# A nanobody against an actinomycete acetyltransferase

The target is an acetyltransferase from Actinomycetes, possibly a single domain of the protein. The nanobody's site spans a loop near the N-terminus, neighboring strands, and a helix that mixes hydrophobic side chains with glutamates.

Target sequence: MTSQHTTAQHAPAQDLSAGLRPAREGDVGALVTLVQRAYRGEGGWTTEAHLVDGHRTDEAEVRQMLADPAVTLLVLEADEALLGCCYTRRDPADADGIHRAELGLFAVDPSAQSRGIGGRLLEAQAELLREAGVDVLVIQVLQSRPELHAWYERHGFTRTGRSVPFAGNVDWLKVSGLGMDIMERPLQPR

Starting nanobody: QVQLQESGGGLVQPGGSLRLSCAASGMFVSLRAMSWVRQAPGEGREWVSGISADGDTTDYADSVKGRFTIARDNVKNTLYLLMDSLKSDDTAVYYCAKDRGPHINSKSLDFASWGQGTQVTVSS

Backbone model:
Amino acid sequence: MTSQHTTAQHAPAQDLSAGLRPAREGDVGALVTLVQRAYRGEGGWTTEAHLVDGHRTDEAEVRQMLADPAVTLLVLEADEALLGCCYTRRDPADADGIHRAELGLFAVDPSAQSRGIGGRLLEAQAELLREAGVDVLVIQVLQSRPELHAWYERHGFTRTGRSVPFAGNVDWLKVSGLGMDIMERPLQPR
Amino acid sequence: QVQLQESGGGLVQPGGSLRLSCAASGMFVSLRAMSWVRQAPGEGREWVSGISADGDTTDYADSVKGRFTIARDNVKNTLYLLMDSLKSDDTAVYYCAKDRGPHINSKSLDFASWGQGTQVTVSS
Repeated sequence: MTSQHTTAQHAPAQDLSAGLRPAREGDVGALVTLVQRAYRGEGGWTTEAHLVDGHRTDEAEVRQMLADPAVTLLVLEADEALLGCCYTRRDPADADGIHRAELGLFAVDPSAQSRGIGGRLLEAQAELLREAGVDVLVIQVLQSRPELHAWYERHGFTRTGRSVPFAGNVDWLKVSGLGMDIMERPLQPR
Repeated sequence: QVQLQESGGGLVQPGGSLRLSCAASGMFVSLRAMSWVRQAPGEGREWVSGISADGDTTDYADSVKGRFTIARDNVKNTLYLLMDSLKSDDTAVYYCAKDRGPHINSKSLDFASWGQGTQVTVSS
């Protein structure tokens, strides 16, 4: 193929795939650092520093994700630095015939925000899941994060009206009674 | 939608070589494993070879191990199959196929998309 000059792929800087790749064993340390910076640092839109203490993940958890065939862990790399990541985990088939996947560990380096990195990671995951036959992508969002709810709504998620208790260590919560709202995005054409 | 276009097929004598190419276009091609699949006249489709999204893992059907080499160029979004020591049994239409995820999952032949195929004919 000598050229891909179409309206949708006119310039390399507009290539939605640039820097996106599956994570690998060599990324484990950098991923833990990125996630901690994004979730427990100041100023990031994914930060939980004002709501939750402790480490968000560790190397053993990341290695388990890499080994799990139901998990797709993507990174976005630029200039030999990881600027973002997220995983999806496909759930086992359920009784209603709906195939769901959960989106998690969604982190963007605070220094690289407003560059569309989150949207690129999400759309890559959504496309991979759609082709795998997954019907619905699910996210759990802290109830105290209305700006995240709005962001996910702009990206095709809808509030389900359901919530669940905080899934992490409750002793690390800085506010009592904080739960997670369940939001869903359909992945297949109607 | 990813489109796949094969080229490089043709007529070759036994013992000869050919290189097939598959040009892929569309979004997120580099996040998916890719495979070559062939269909001989009157036969079902047979998986030939696969390569992971990052190119680090390759796999081959027993019938082609040692003779065929799969490779990919994620900058050009192109998949290759170098075929050496060709035999009459290798005569088939060869299809490029895109997997649904980054890992080779080839036994089911359940691919997200397929190319149109390129004819390879090994004359006896």

Numbering runs sequentially along each chain rather than following an antibody scheme. Nothing here has been measured: all structures and effects on binding are computed predictions.

At the start, the binder's CDR1 loop sets F28 and L31 against a leucine-rich target surface, while its R32 and K98 form salt bridges with the helix. Each round alters the template, meaning the best design so far, and is compared with it. Only a round that improves on the template is carried forward.

## The hydrophobic residues of CDR1

Round 1. Will F28M let the binder engage the target more strongly?

Result: No, less strongly, according to the prediction. F28 lies between target L16, S17 and L20 and the helix residues E123, A124 and E127, with a backbone hydrogen bond to S17. The methionine variant cannot be placed reliably; a flexible chain may substitute poorly for the broad ring.

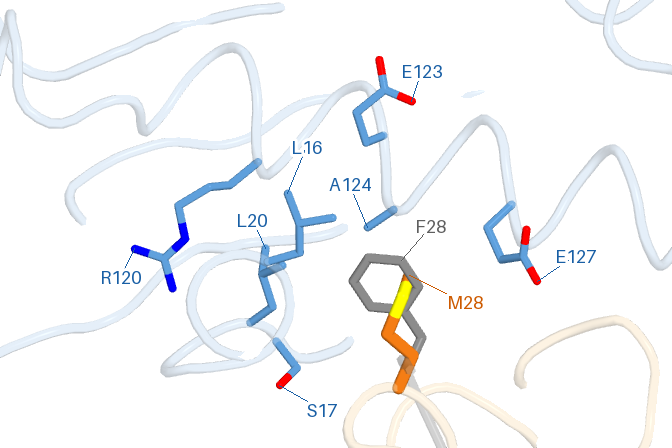
F28M near target L16, L20 and A124, with the old side chain gray, the new one orange and target residues blue. The close-ups each come from a single predicted structure, whose polar contacts are dashed; the discussion ignores those that don't recur across predictions.

Round 2. After G26K and L31I, how well does this binder bind?

Result: About as well as before, by prediction, so neither change is kept. G26 has no stable contact, and lysine only grazes target E127. Isoleucine retains L31's contacts with target L20, R21, L74 and L128 and adds A124. Binder M27 and S30 gain hydrogen bonds, while F28 loses its own and R32 leaves target L128, so gains and losses may cancel.

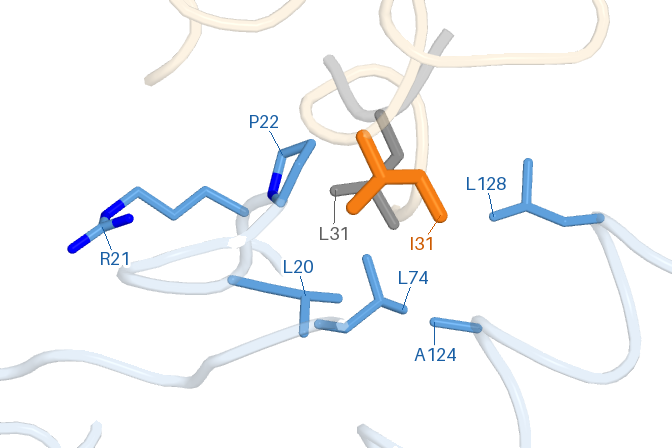
L31I among target L20, R21, L74, A124 and L128.

Round 3. What impact does F28L have on binding strength?

Result: Predicted binding strength decreases. No dependable arrangement emerges for this variant. Leucine is hydrophobic but smaller, and may not span the space between the target's loop and helix as F28 does.

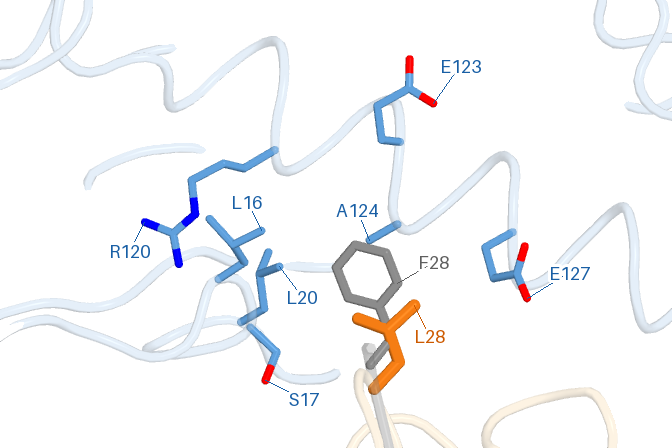
F28L beside target L16, L20, E123 and A124.

Round 4. Is F28S a help, a hindrance, or neither for binding?

Result: A predicted hindrance. The binder's placement is again uncertain, but small, polar serine would presumably give up most of the ring's packing.

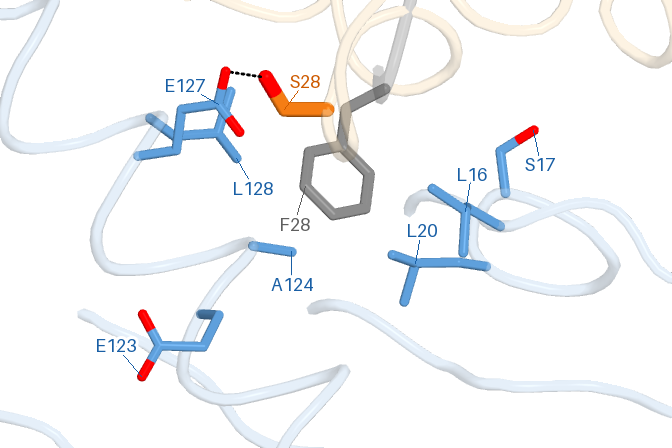
F28S with target L16, L20, A124 and E127.

Round 5. What effect does L31G have on affinity for the target?

Result: Computed affinity decreases sharply. Glycine removes the side chain that rests against target L20, R21, L74 and L128. This probably leaves a hydrophobic hollow unfilled, although there is no trustworthy structure to confirm it.

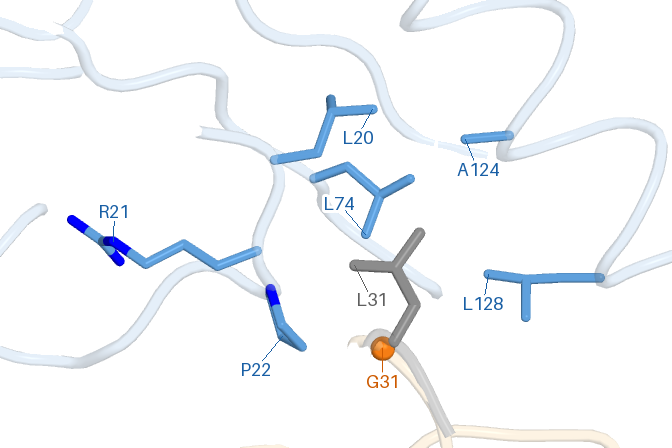
L31G laid onto the template's pose, near target L20, R21, L74 and L128.

Round 6. Will L31W let the binder engage the target more strongly?

Result: No, it is expected to engage less strongly. Tryptophan may be too bulky for the space leucine occupies, though its contacts cannot be assigned with confidence. The starting design remains the template.

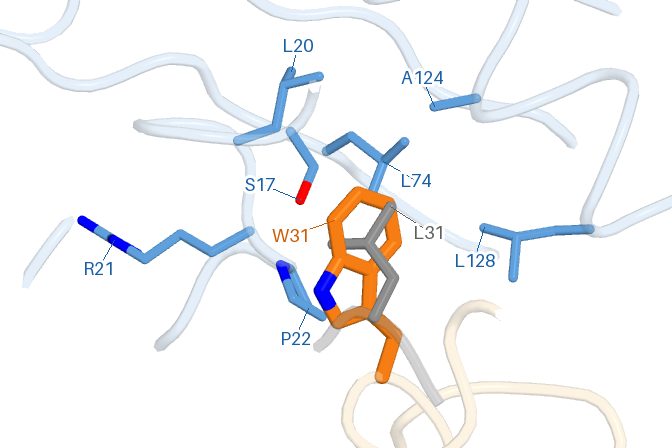
L31W among target L20, R21, L74 and L128.

## CDR3 and the flanks of CDR1

Round 7. After H103R, how well does this binder bind?

Result: Better than before, the model predicts. In CDR3, H103 makes no lasting contact, whereas arginine hydrogen-bonds to the backbone of target L66, D68 and V71. Its length and its donor-rich guanidinium group plausibly let it reach carbonyls that histidine cannot. H103R joins the template.

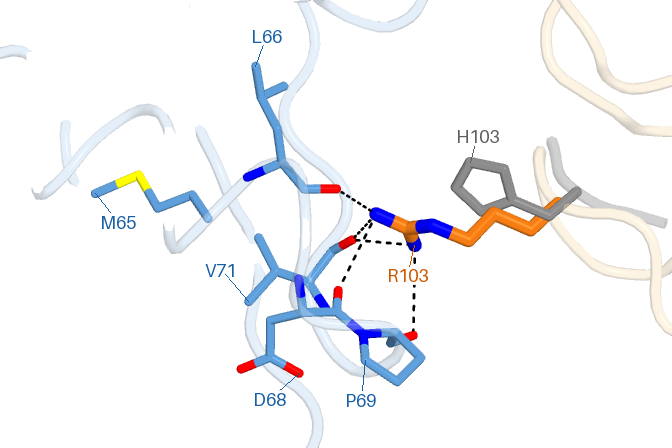
H103R beside target L66, D68 and V71.

Round 8. What impact does V29F have on binding strength?

Result: Modelled binding strength decreases, so valine stays. Neither residue holds a steady target contact at this CDR1 position. Elsewhere, binder M27 meets target A13 and binder A53 leaves target P22, but these shifts do not clearly explain the decline.

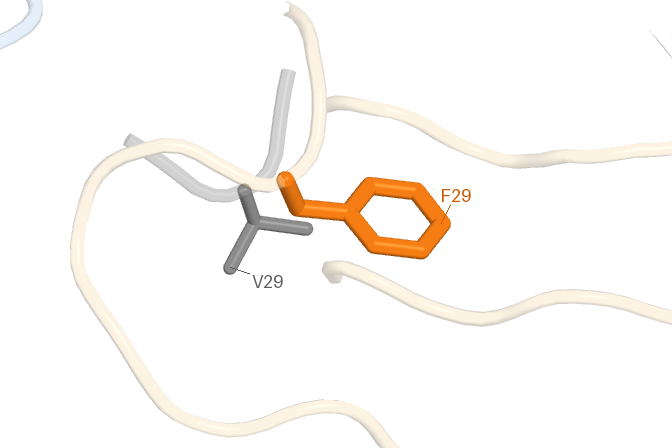
V29F, with no target residue close enough to be drawn.

Round 9. Are R32S and P102L together a help, a hindrance, or neither?

Result: A predicted help, and both enter the template. Serine gives up R32's salt bridges to target E127 and E131 and only brushes L128 and E131. In CDR3, leucine keeps proline's contact with target P22 and also reaches T72. The extra packing may outweigh the lost charge pairs, but neither change can be credited alone.

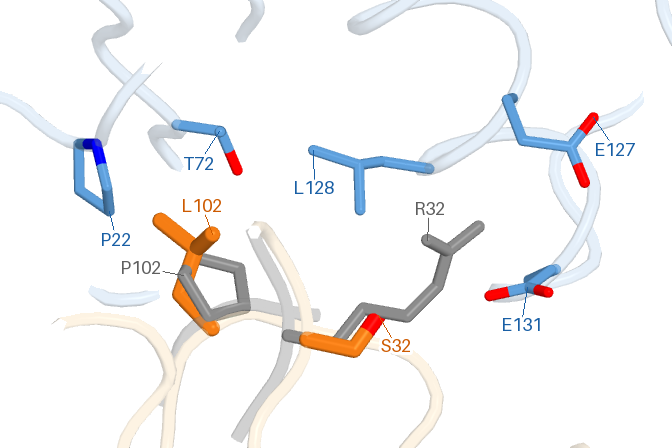
R32S and P102L with target P22, T72, E127, L128 and E131.

## The arginines of CDR3

Round 10. What effect does R100K have on affinity?

Result: No discernible effect on predicted affinity, and R100 stays. Lysine still lies against target E131 but lacks arginine's hydrogen bond to that residue's backbone, and binder L31 loses touch with target L20. Keeping a positive charge near the glutamate may matter more than that bond.

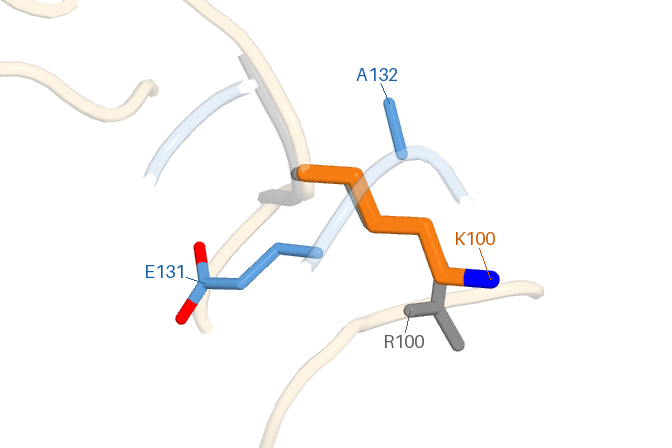
R100K next to target E131 and A132.

Round 11. Will R103Y let the binder engage the target more strongly?

Result: No, less strongly in the model. In the current template, R103 donates a hydrogen bond to the backbone of target L66, while tyrosine finds no stable partner. Like histidine before it, the ring seems less able to reach that backbone.

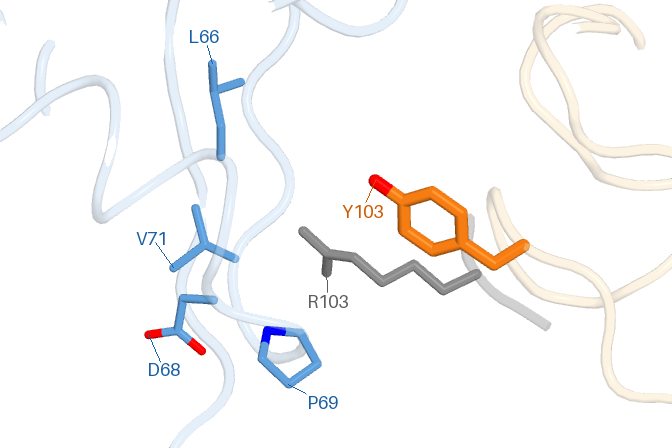
R103Y near target L66, D68 and V71.

Round 12. After R100E, how well does this binder bind?

Result: It is predicted to bind less well than before. Glutamate touches target E131 and A132 but loses the hydrogen bond to E131's backbone. Lysine loses that bond without evident cost, so the likelier cause is repulsion from the target's acidic helix.

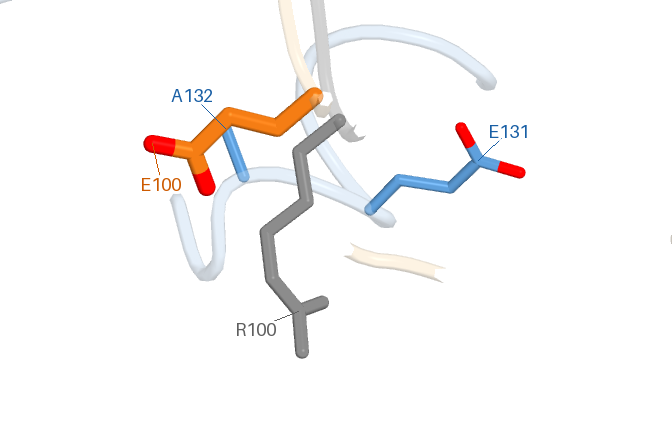
R100E next to target E131 and A132.

## CDR1 between the target's loop and helix

Round 13. What impact does L31M have on binding strength?

Result: Predicted binding strength decreases greatly. Methionine retains leucine's target partners and adds P22, while binder F28 loses its backbone hydrogen bond to target S17. The contacts hardly account for so large a drop; leucine's branched shape may simply fit better.

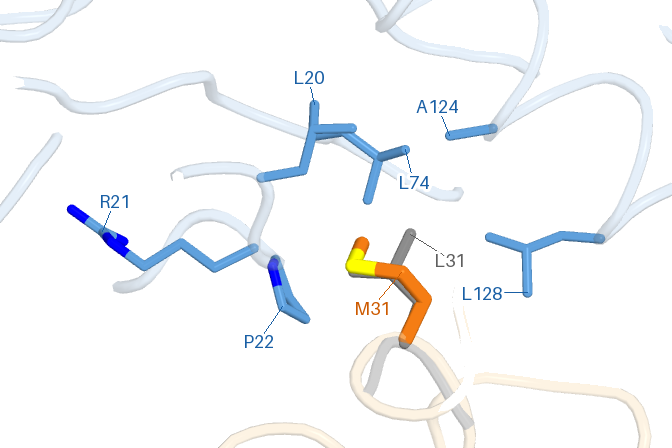
L31M among target L20, R21, P22, L74 and L128.

Round 14. Is F28I a help, a hindrance, or neither for binding?

Result: Neither, as modelled, so F28 remains. Isoleucine leaves target L16, S17, L20 and E123 and sits along the helix at A124, E127, L128 and E131. Binder M27 now covers target E123, A124 and E127, which may compensate for the missing ring.

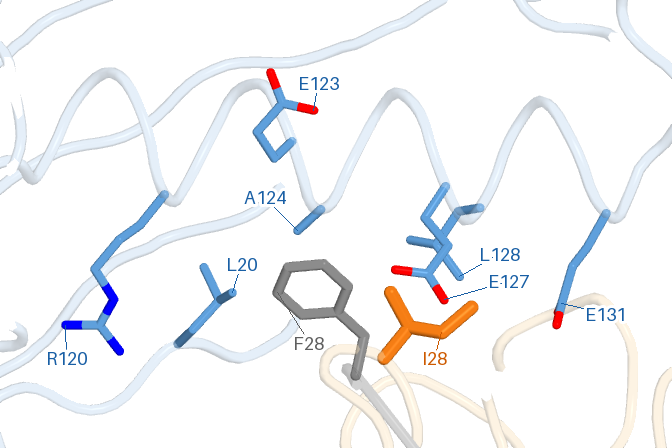
F28I beside target A124, E127, L128 and E131.

Round 15. What effect does V29F have on affinity in the current template?

Result: Computed affinity increases, and F29 is carried forward. Where valine has no steady contact, F29's backbone hydrogen-bonds to target S17. Binder S30 gains a hydrogen bond to target L20's backbone, binder L31 reaches target P22, and framework N77 bonds to target D15. Meanwhile, binder F28 lets go of S17 and R100 loses its bond to target E131.

The benefit seems to come from resettling the loop rather than from packing by the new ring. This template differs from that of round 8 only by R32S and P102L, so the opposite outcome appears to depend on one or both.

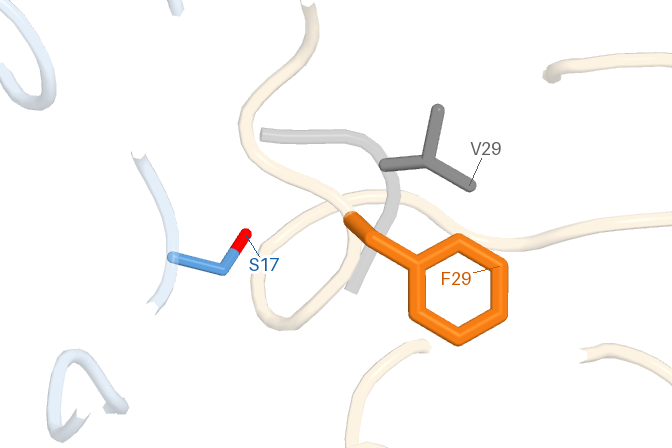
V29F beside target S17.

Round 16. Will F28Y let the binder engage the target more strongly?

Result: No, about as strongly by prediction, and the template stands. Tyrosine preserves the packing against target L16, L20, A124 and E127, though not E123. The shared ring probably does the work, with no evident benefit from the hydroxyl.

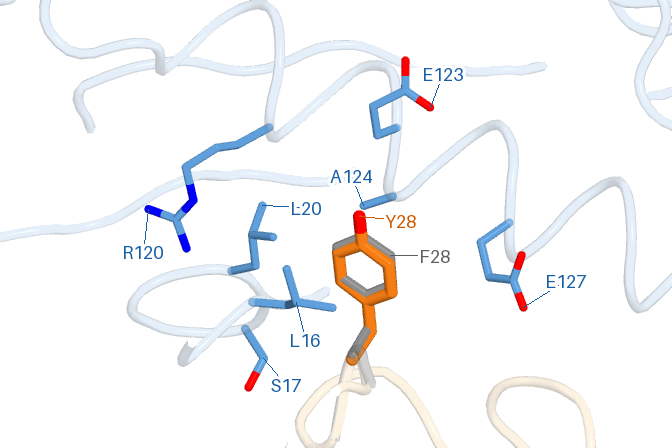
F28Y with target L16, L20, E123, A124 and E127.

## Packing by CDR1 and CDR3

Round 17. After F28I and L102T, how well does this binder bind?

Result: Far less well than before, the model predicts. Isoleucine touches only target S17 in place of the ring's broad contact, threonine stays against target P22 as leucine does, and the binder shifts. Binder A53 regains packing and R100 and R103 regain hydrogen bonds, but N77 loses its bond to target D15 and G101 its backbone bond to target E131. Either change could contribute, even though F28I is tolerated in an earlier template.

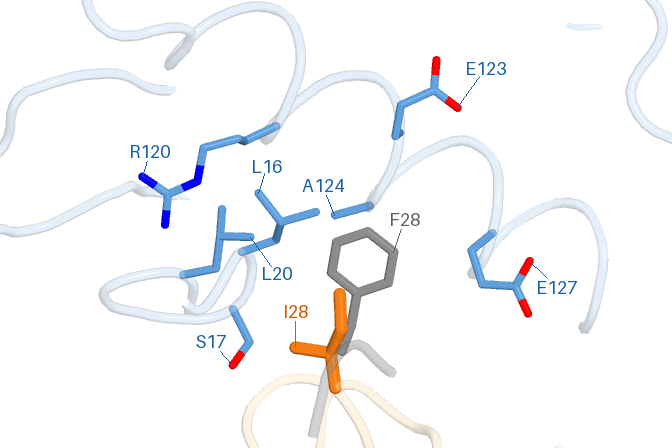
F28I near target L16, S17, L20 and A124.

Round 18. What impact does L102V have on binding strength?

Result: Expected binding strength decreases steeply, so L102 stays. Valine still meets target P22, but neighboring binder G101 loses its backbone hydrogen bond to target E131. A shorter side chain that branches close to the backbone may distort CDR3. Threonine has a similar shape, and the same bond disappears in round 17.

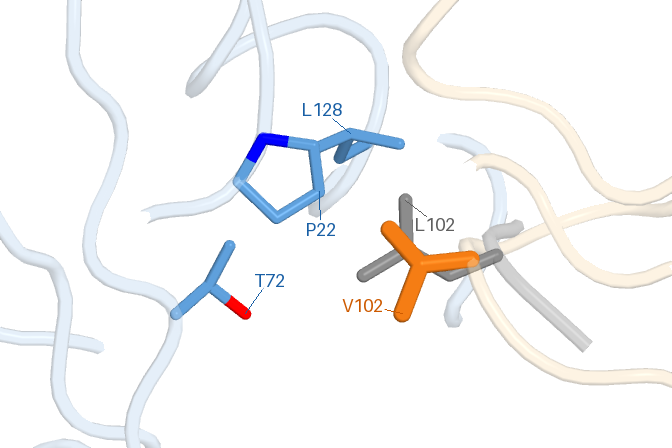
L102V with target P22, T72 and L128.

## The whole interface

The best design carries V29F, R32S, P102L and H103R. It is predicted to bind far better than the start, with a confidently modelled interface.

Final nanobody: QVQLQESGGGLVQPGGSLRLSCAASGMFFSLSAMSWVRQAPGEGREWVSGISADGDTTDYADSVKGRFTIARDNVKNTLYLLMDSLKSDDTAVYYCAKDRGLRINSKSLDFASWGQGTQVTVSS

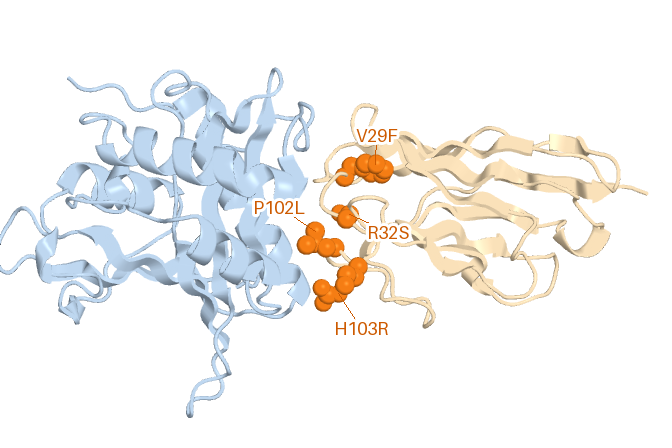
The final complex, with the target pale blue, the binder pale orange and the side chains that differ from the start as orange spheres.

## What this target wants from a binder

The predictions favor a closely fitted hydrophobic CDR1. Binder position 31 prefers leucine against target L20, R21, P22, L74 and L128. Isoleucine is tolerated alongside G26K, but tryptophan and especially glycine or methionine fare poorly. Position 28 is most dependably served by phenylalanine or tyrosine between the target's loop and helix. Methionine, leucine and serine are disfavored there, and isoleucine holds up in the setting where binder M27 shares the packing.

In CDR3, the predictions favor leucine at 102 against target P22 and argue against valine, and possibly threonine. Near target E131, binder K98 supplies a salt bridge and G101 a backbone hydrogen bond, while position 100 suits arginine or lysine rather than glutamate. Arginine at 103 outperforms histidine and tyrosine, although its bonds to the target backbone do not persist in the final model.

Along the target's N-terminal stretch, the modelled interface includes hydrogen bonds from binder F29 and S30 to target S17, from S30 to target L20, and from N77 to target D15. Phenylalanine at 29 is favored only in the template that also has S32 and L102, so the predictions support keeping those residues together.